# Reading a nanobody interface on a cupin protein

The target is a cupin domain-containing protein from Actinomycetota, possibly one domain of a longer chain. Its site combines strands and loops, with hydrophobic side chains among charged ones.

Target sequence: MERWHLPSIEANGKREPRVLFSRPGCRAVLIDLNAGDELGAHRLHEHAVVEVVSGRLGLGVDGHDVECDAGTLLTFTPGETRSVRALEASRLLLLLAPWPGEGHFRDGEDADPKRMPANAAAPPLAP

The binder is a nanobody (VHH) of 113 residues.

Starting sequence: DVQLVESGGGLVQPGGSLRLSCAASESKVVFHDMAWYRQGPGEQRELVAVIYIDGDIKYADSVKGRFTISRDNAKNMVYLLMSNLRPEDTAVYYCNRLGDKPWGQGTQVTVSS

In silico complex, binder last:
């Protein structure tokens, strides 16, 4: 069992998305945005689940602007194109499932669940 | 509102190398899944490489092992390093956010002996 306390993770001075873990079936990414930053991630092969850990986001839904604050859960289907804008400094948890998704460029090369990307940086809390 | 400008194309011999650049002026590349596409003469545009916001990278099978996508978040740039180029790599190369439109002018890569 591994655990993170998302609100207390120190901000990344580089302002880059950070992988918390990557496992068969699921990958978790922590994202810190400044006010005005726009996140335009959309996956072709995975569902994306976004939880607002802190701050406030704006997005368009069915022709209406919606504001989302801490505790909000958002879901995106594979191939859905959507962006969210930070209305103030915000922290998001992004979950991707299944990981890796079907339809990658080539089977097997994306399947190493223990491989960490170059920007992975947030280890779990000590036991 | 999004302006992406491709550069670095040219004429190169088979086996040669080029580095393409994509300059973004309106949005931070680190917060978008970024992609290179190409369109050869008389062909449909095809996806070549993707760099995702979490640093994950995918390549088309035709370019794996020869091409490398990367980004420089401080300069807000995306790159495509192409090595061991072949005549079939001849195309106009485009940078865009994954799945987005419209397209820029692109940069021409021509591989001929």

Numbering runs sequentially along each chain, without an antibody scheme. All structures are computed, and so is every judgment that a mutation strengthens, weakens or maintains binding; nothing is measured. Each design mutates the best design so far and is compared with it.

## 1. D54E

What does lengthening an acidic side chain in CDR2 do?

Result: The modelled interface improves, and D54E is carried forward. D54 forms salt bridges with target R27 and R43 and lies against V29. E54 keeps these and reaches target V19, though a backbone hydrogen bond to N119 disappears. Elsewhere, binder D56 gains a salt bridge to target R27, and binder R97 one to target E38. The extra methylene probably adds packing while keeping the charge near both arginines.

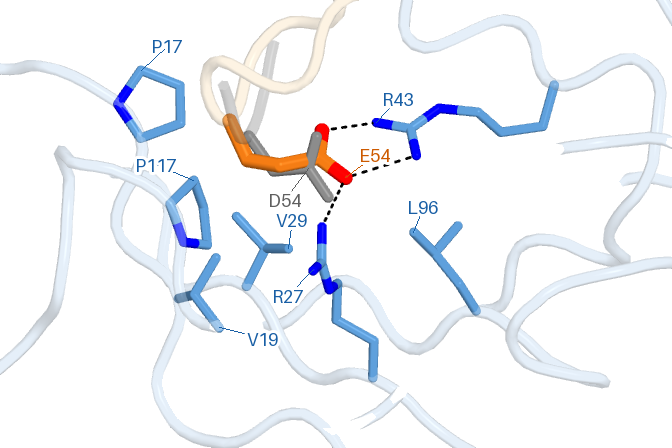
D54E near target V19, R27, V29 and R43, with the old side chain gray, the new one orange and target residues blue. These views use one predicted model apiece and draw its polar contacts as dashes; some don't hold up in repeat predictions, and the text doesn't count them.

## 2. F31I

Can a branched aliphatic residue replace an aromatic ring in CDR1?

Result: The design ranks far lower and is set aside. Binder F31 nestles among target P17, I31, L33, D37 and L39, with a backbone hydrogen bond to G40. The mutant has no reliable docking. Isoleucine is hydrophobic too, so the pocket seems to require a particular shape.

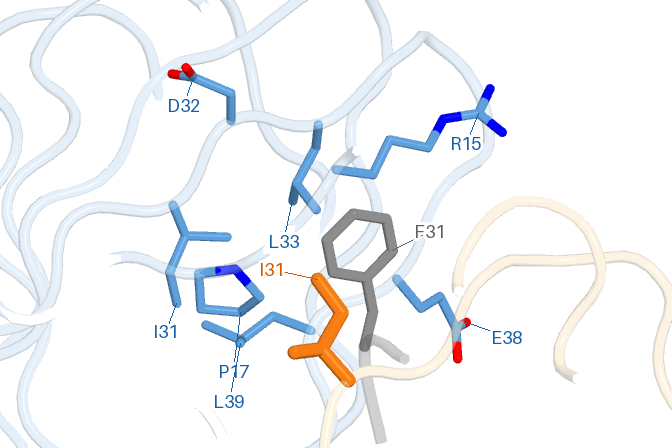
F31I among target P17, I31, L33 and L39.

## 3. F31Y

What if the same ring stays and gains a hydroxyl?

Result: F31Y is computed to be strongly unfavorable and is dropped. No dependable placement is found. The target pocket around binder F31 is largely nonpolar, and may offer the hydroxyl neither room nor a suitable partner.

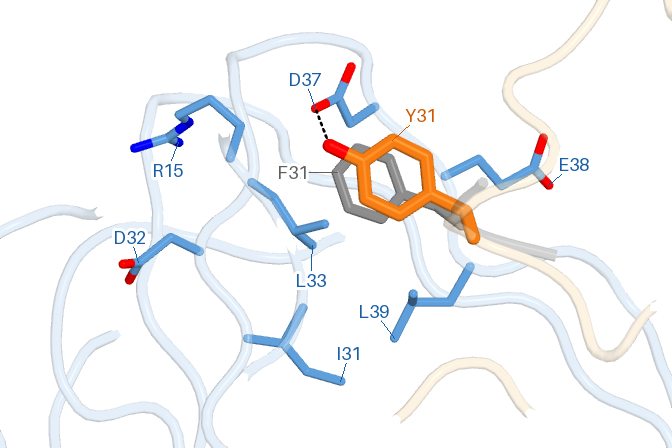
F31Y beside target I31, L33, D37 and L39.

## 4. H32Y

How does tyrosine fare one position along CDR1?

Result: The modelled interface deteriorates sharply, so H32 stays. The histidine rests against target E38, whereas the tyrosine variant cannot be positioned with confidence. Its longer, polar-tipped side chain may fit poorly, but no contacts are available to confirm that.

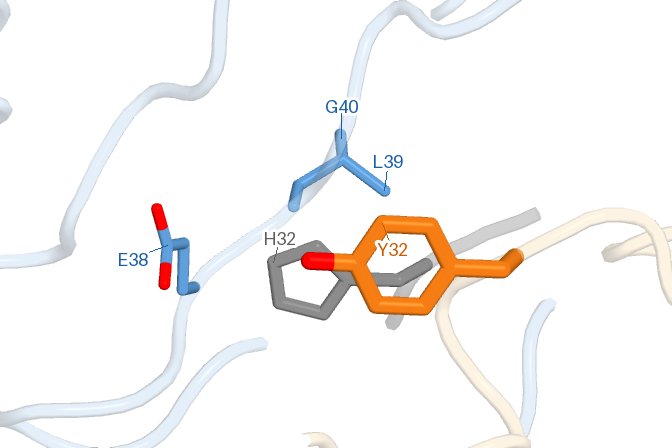
H32Y next to target E38, L39 and G40.

## 5. V30N, F31N, I53W, D56W

What follows from two amides in CDR1 and two tryptophans in CDR2?

Result: This design ranks much lower and is discarded, its binding mode unresolved. The mutations remove the pocket-filling F31 and alter V30 and I53, which touch target E16 and P17 respectively. They also remove the charge that pairs D56 with target R27. Any of these could contribute.

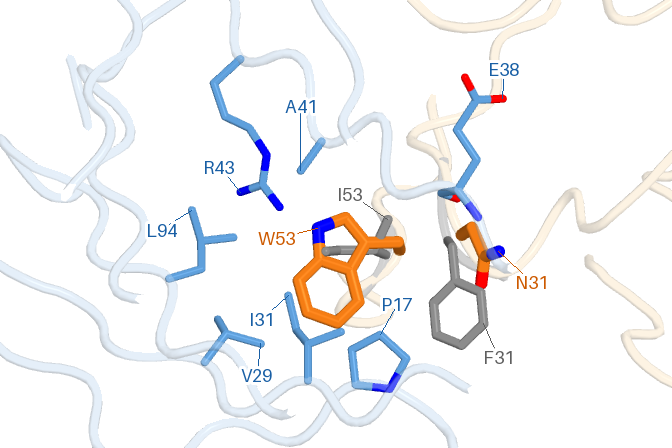
F31N and I53W laid onto the earlier design's pose, near target P17, V29 and I31.

## 6. D33E, I53T, E54D, K58N

Suppose two acids in CDR1 and CDR2 change length, while two other CDR2 residues become small and polar?

Result: The set is computed to be highly unfavorable and is not kept. Its placement is uncertain. Binder D33 and E54 both pair with target R43, so resizing them may disturb that arrangement. Threonine also offers target P17 less hydrophobic surface than I53, and K58's contacts around target H104 are at stake. The effects cannot be separated.

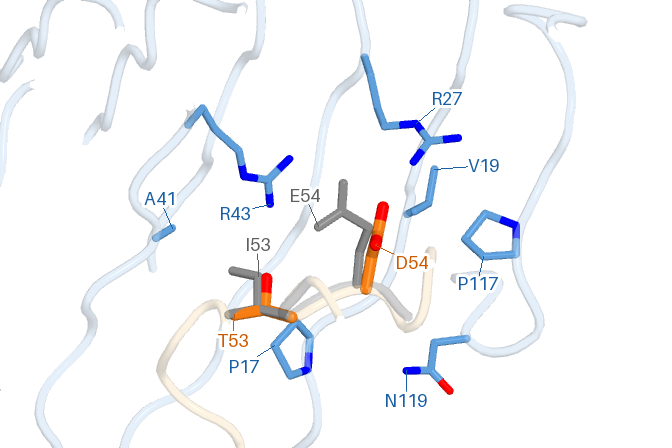
E54D and I53T superimposed on the earlier design's pose, with target P17, R27 and R43.

## 7. K58N, Y59Q

What do two neighboring amides at the end of CDR2 do?

Result: The design ranks higher and becomes the best design so far. K58 hydrogen-bonds to the backbone of target G103 and H104 and leans on H104 and R106. N58 keeps the H104 hydrogen bond and settles against F105. Y59 only grazes target E109, and Q59 only grazes R106. Binder E54 also gains contact with target P117. A compact amide may suit this loop, though neither mutation is tested alone.

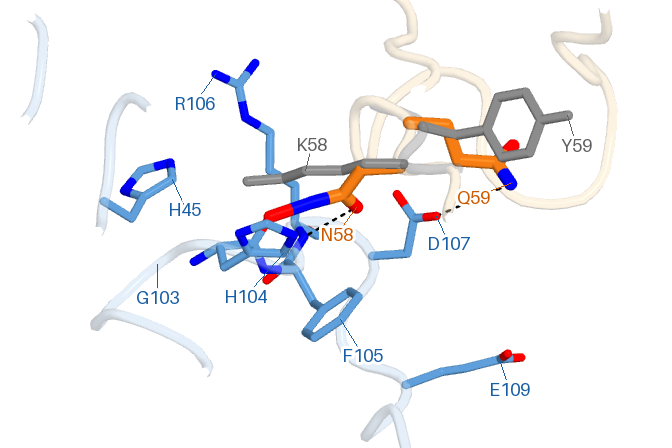
K58N and Y59Q along target G103, H104, F105, R106 and E109.

## 8. G99P

What happens when a flexible CDR3 glycine becomes proline?

Result: The modelled interface deteriorates greatly, and glycine is retained. G99 just brushes target T81. P99 meets target H42, but the nanobody shifts: binder H32 loses contact with target G40, and binder D33 loses both target A41 and its hydrogen bond to the H42 backbone. Proline's constrained backbone plausibly forces the move, so a new contact comes at the expense of established ones.

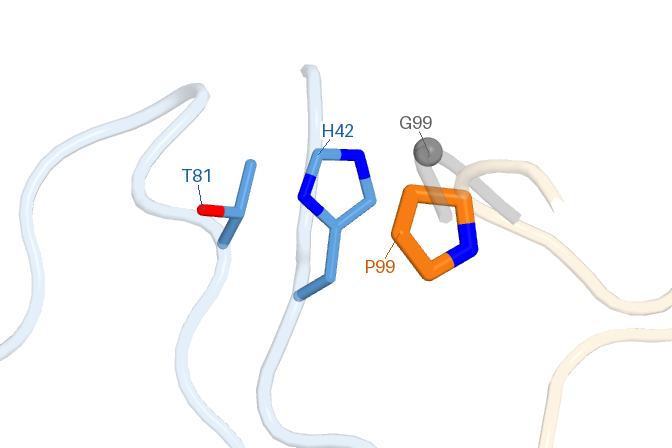
G99P with target H42 and T81.

## 9. E54S, D56T

Can hydroxyl side chains stand in for two CDR2 acids?

Result: The pair ranks far lower and is abandoned. No convincing complex emerges. Binder E54 forms salt bridges with target R27 and R43, and D56 with R27. Serine and threonine can hydrogen-bond but cannot balance those charges, a likely reason for the loss.

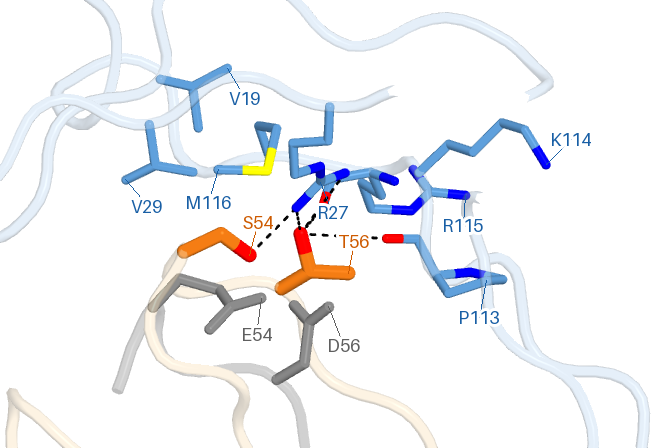
E54S and D56T near target V19, R27, V29 and R115.

## 10. F31W, I53Y, D56Q, N58D

What about larger aromatics in CDR1 and CDR2, with a CDR2 charge moved along?

Result: These mutations are computed to be very unfavorable and go no further. The docking is ambiguous. Tryptophan may crowd the F31 pocket, and tyrosine the space where I53 meets target P17, I31 and A41. Q56 cannot form the salt bridge to target R27, while D58 puts a charge where an amide bonds to the target backbone. No single cause is isolated.

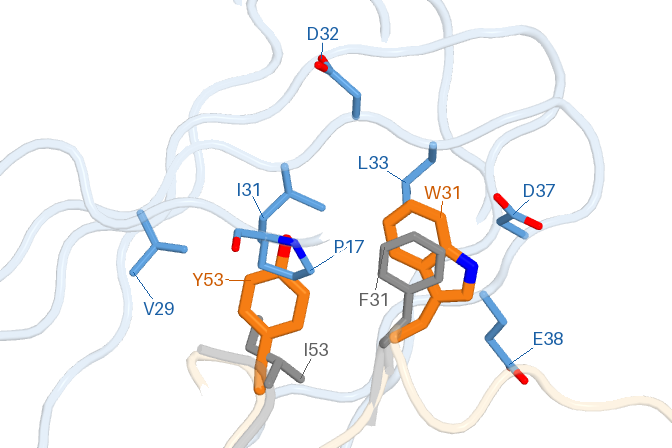
F31W and I53Y overlaid on the earlier design's pose, among target P17, I31 and L33.

## 11. I53V, E54D, D56F, N58E

How does the design respond to four mutations confined to CDR2?

Result: It ranks much lower and is left behind, with no trustworthy orientation. Binder positions 53 and 54 shorten, possibly weakening their packing on target P17 and V19. Position 56 loses its charge beside target R27, and position 58 loses the amide facing H104. Their individual costs are unknown.

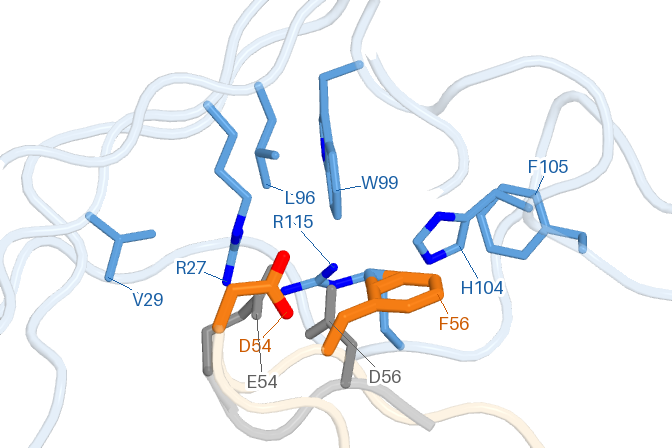
E54D and D56F near target R27, V29, W99 and F105.

## 12. K28R, V30I, F31L, Y52L

Do mutations in CDR1 and CDR2 that broadly preserve charge or hydrophobicity preserve the interface?

Result: The modelled interface deteriorates severely, and none is kept. The model finds no settled arrangement. R28 could in principle retain K28's salt bridge to target D37, and V30I is a small change beside target E16. The leucines, however, remove both the F31 ring and the Y52 ring lying against target R43 and H104. Design 2 makes F31L a suspect, without proving it responsible.

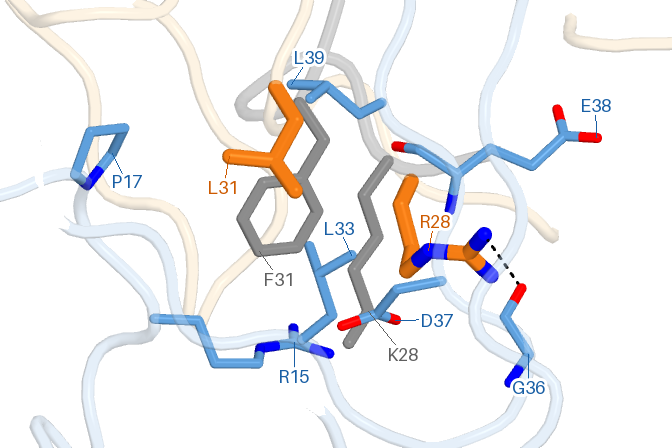
F31L and K28R near target P17, L33, D37 and L39.

## 13. D33M, R97E

What if CDR1 loses a charge and CDR3 has one reversed?

Result: The combination is computed to be strongly unfavorable and is rejected. It yields no credible docking. Binder D33 pairs with target R43 and hydrogen-bonds to the G40 and H42 backbone, while binder R97 pairs with target E38. Methionine cannot make the first salt bridge, and E97 would be expected to repel E38. Either or both may matter.

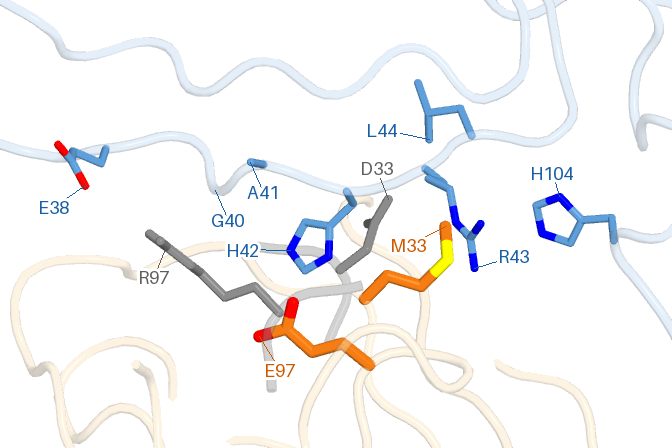
D33M and R97E with target E38, G40, H42 and R43.

## 14. H32F, I53L

What comes of a nonpolar ring in CDR1 and a differently branched side chain in CDR2?

Result: The design ranks about the same, so design 7 remains the best design so far. F32 gives up histidine's hydrogen bond to the target E38 backbone but lies across E38, L39 and G40. L53 keeps target P17 and loses I31 and A41. Binder D33 loses target A41 and the H42 hydrogen bond, and binder E54 loses target P117. Gains and losses appear to cancel.

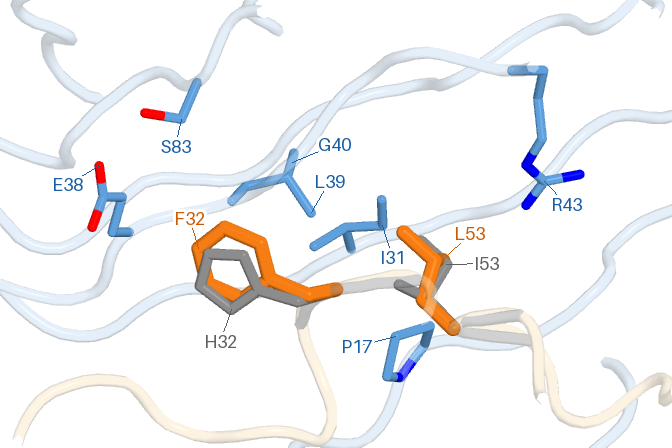
I53L and H32F with target P17, I31, E38, L39 and G40.

## 15. F31V, D33Y, Y52W, D56P

How do changes in size across CDR1 and CDR2 fare alongside a new proline?

Result: The design ranks far lower and is dropped, without a well-defined complex. Valine probably underfills the F31 pocket, the acids facing target R43 and R27 from positions 33 and 56 are gone, and tryptophan adds bulk beside target H104. Proline may also distort CDR2. Blame cannot be assigned to any one of them.

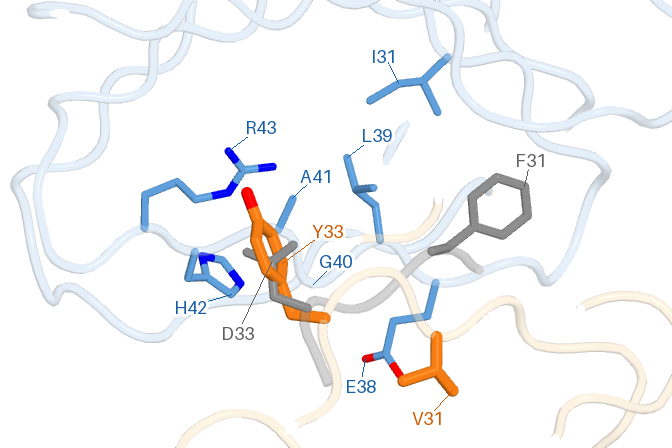
F31V and D33Y placed on the earlier design's pose, near target I31, L39 and R43.

## 16. I53L

What does the CDR2 leucine do by itself?

Result: Alone, I53L is computed to be strongly unfavorable and is not adopted. I53 fits against target P17, I31 and A41, while the leucine variant has no reliable placement. Design 14 differs only by having F32, so that ring apparently compensates for L53. The contacts do not show how.

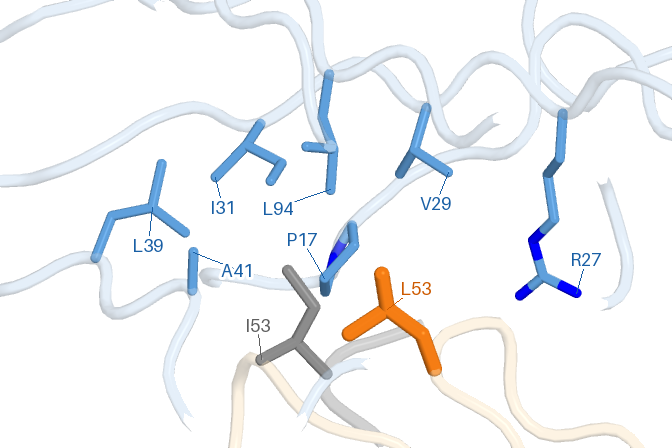
I53L near target P17, I31 and A41.

## 17. H32F, I53L, Q59Y, D100E

What if the pair from design 14 is joined by a restored CDR2 tyrosine and a longer CDR3 acid?

Result: The modelled interface improves, and all four mutations are kept. F32 now reaches target S83 as well as E38, L39 and G40. L53 again touches only target P17, and the same D33 and E54 contacts are lost. Where Q59 skims target R106, Y59 makes a backbone hydrogen bond to it. D100 has no lasting contact, but E100 rests on target T81. Binder S27 also gains a hydrogen bond to target E38. Comparison with design 14 points to Q59Y, D100E or both as the source of the gain.

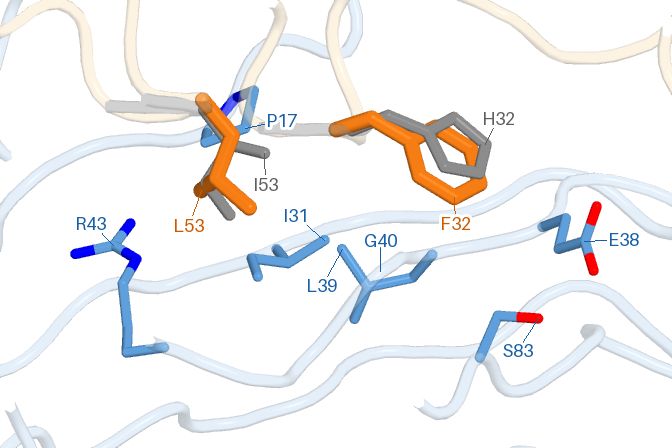
I53L and H32F alongside target P17, E38, L39, G40 and S83.

## What this target wants from a binder

Design 17 is the overall best. It carries H32F, I53L, D54E, K58N and D100E and ranks far higher than the start, although its predicted interface is only moderately confident.

Final sequence: DVQLVESGGGLVQPGGSLRLSCAASESKVVFFDMAWYRQGPGEQRELVAVIYLEGDINYADSVKGRFTISRDNAKNMVYLLMSNLRPEDTAVYYCNRLGEKPWGQGTQVTVSS

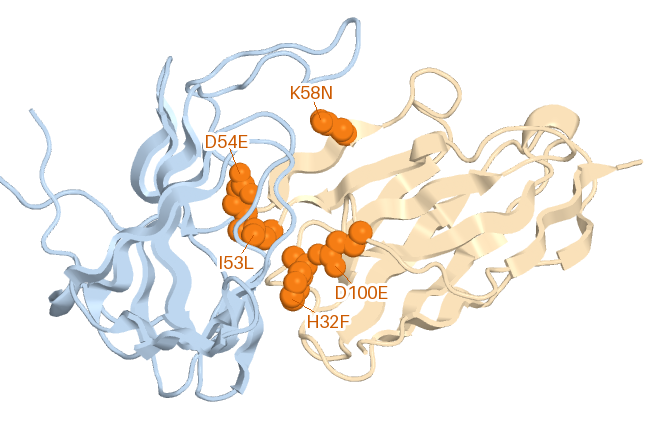
The whole final complex, with the target pale blue, the binder pale orange and side chains that differ from the start as orange spheres.

The predictions favor phenylalanine at binder position 31, in the pocket lined by target P17, I31, L33 and L39. Even isoleucine or tyrosine there is very costly.

They also favor complementary charges. Binder D33, E54 and D56 face target R43 and R27, with glutamate preferred over aspartate at 54. Binder K28, R97 and K64 pair with target D37, E38 and E109, though these pairings are not tested individually.

Around that core, the best model has Y52 against target R43 and H104, a small amide at binder 58 bonding to the H104 backbone, Y59 by target R106 and E100 on target T81. Position 53 holds an aliphatic residue against target P17, with leucine tolerated only alongside F32.

The predictions argue against replacing F31, putting tyrosine at 32 or proline at 99, introducing L53 alone, and stripping the acids that face the target's arginines.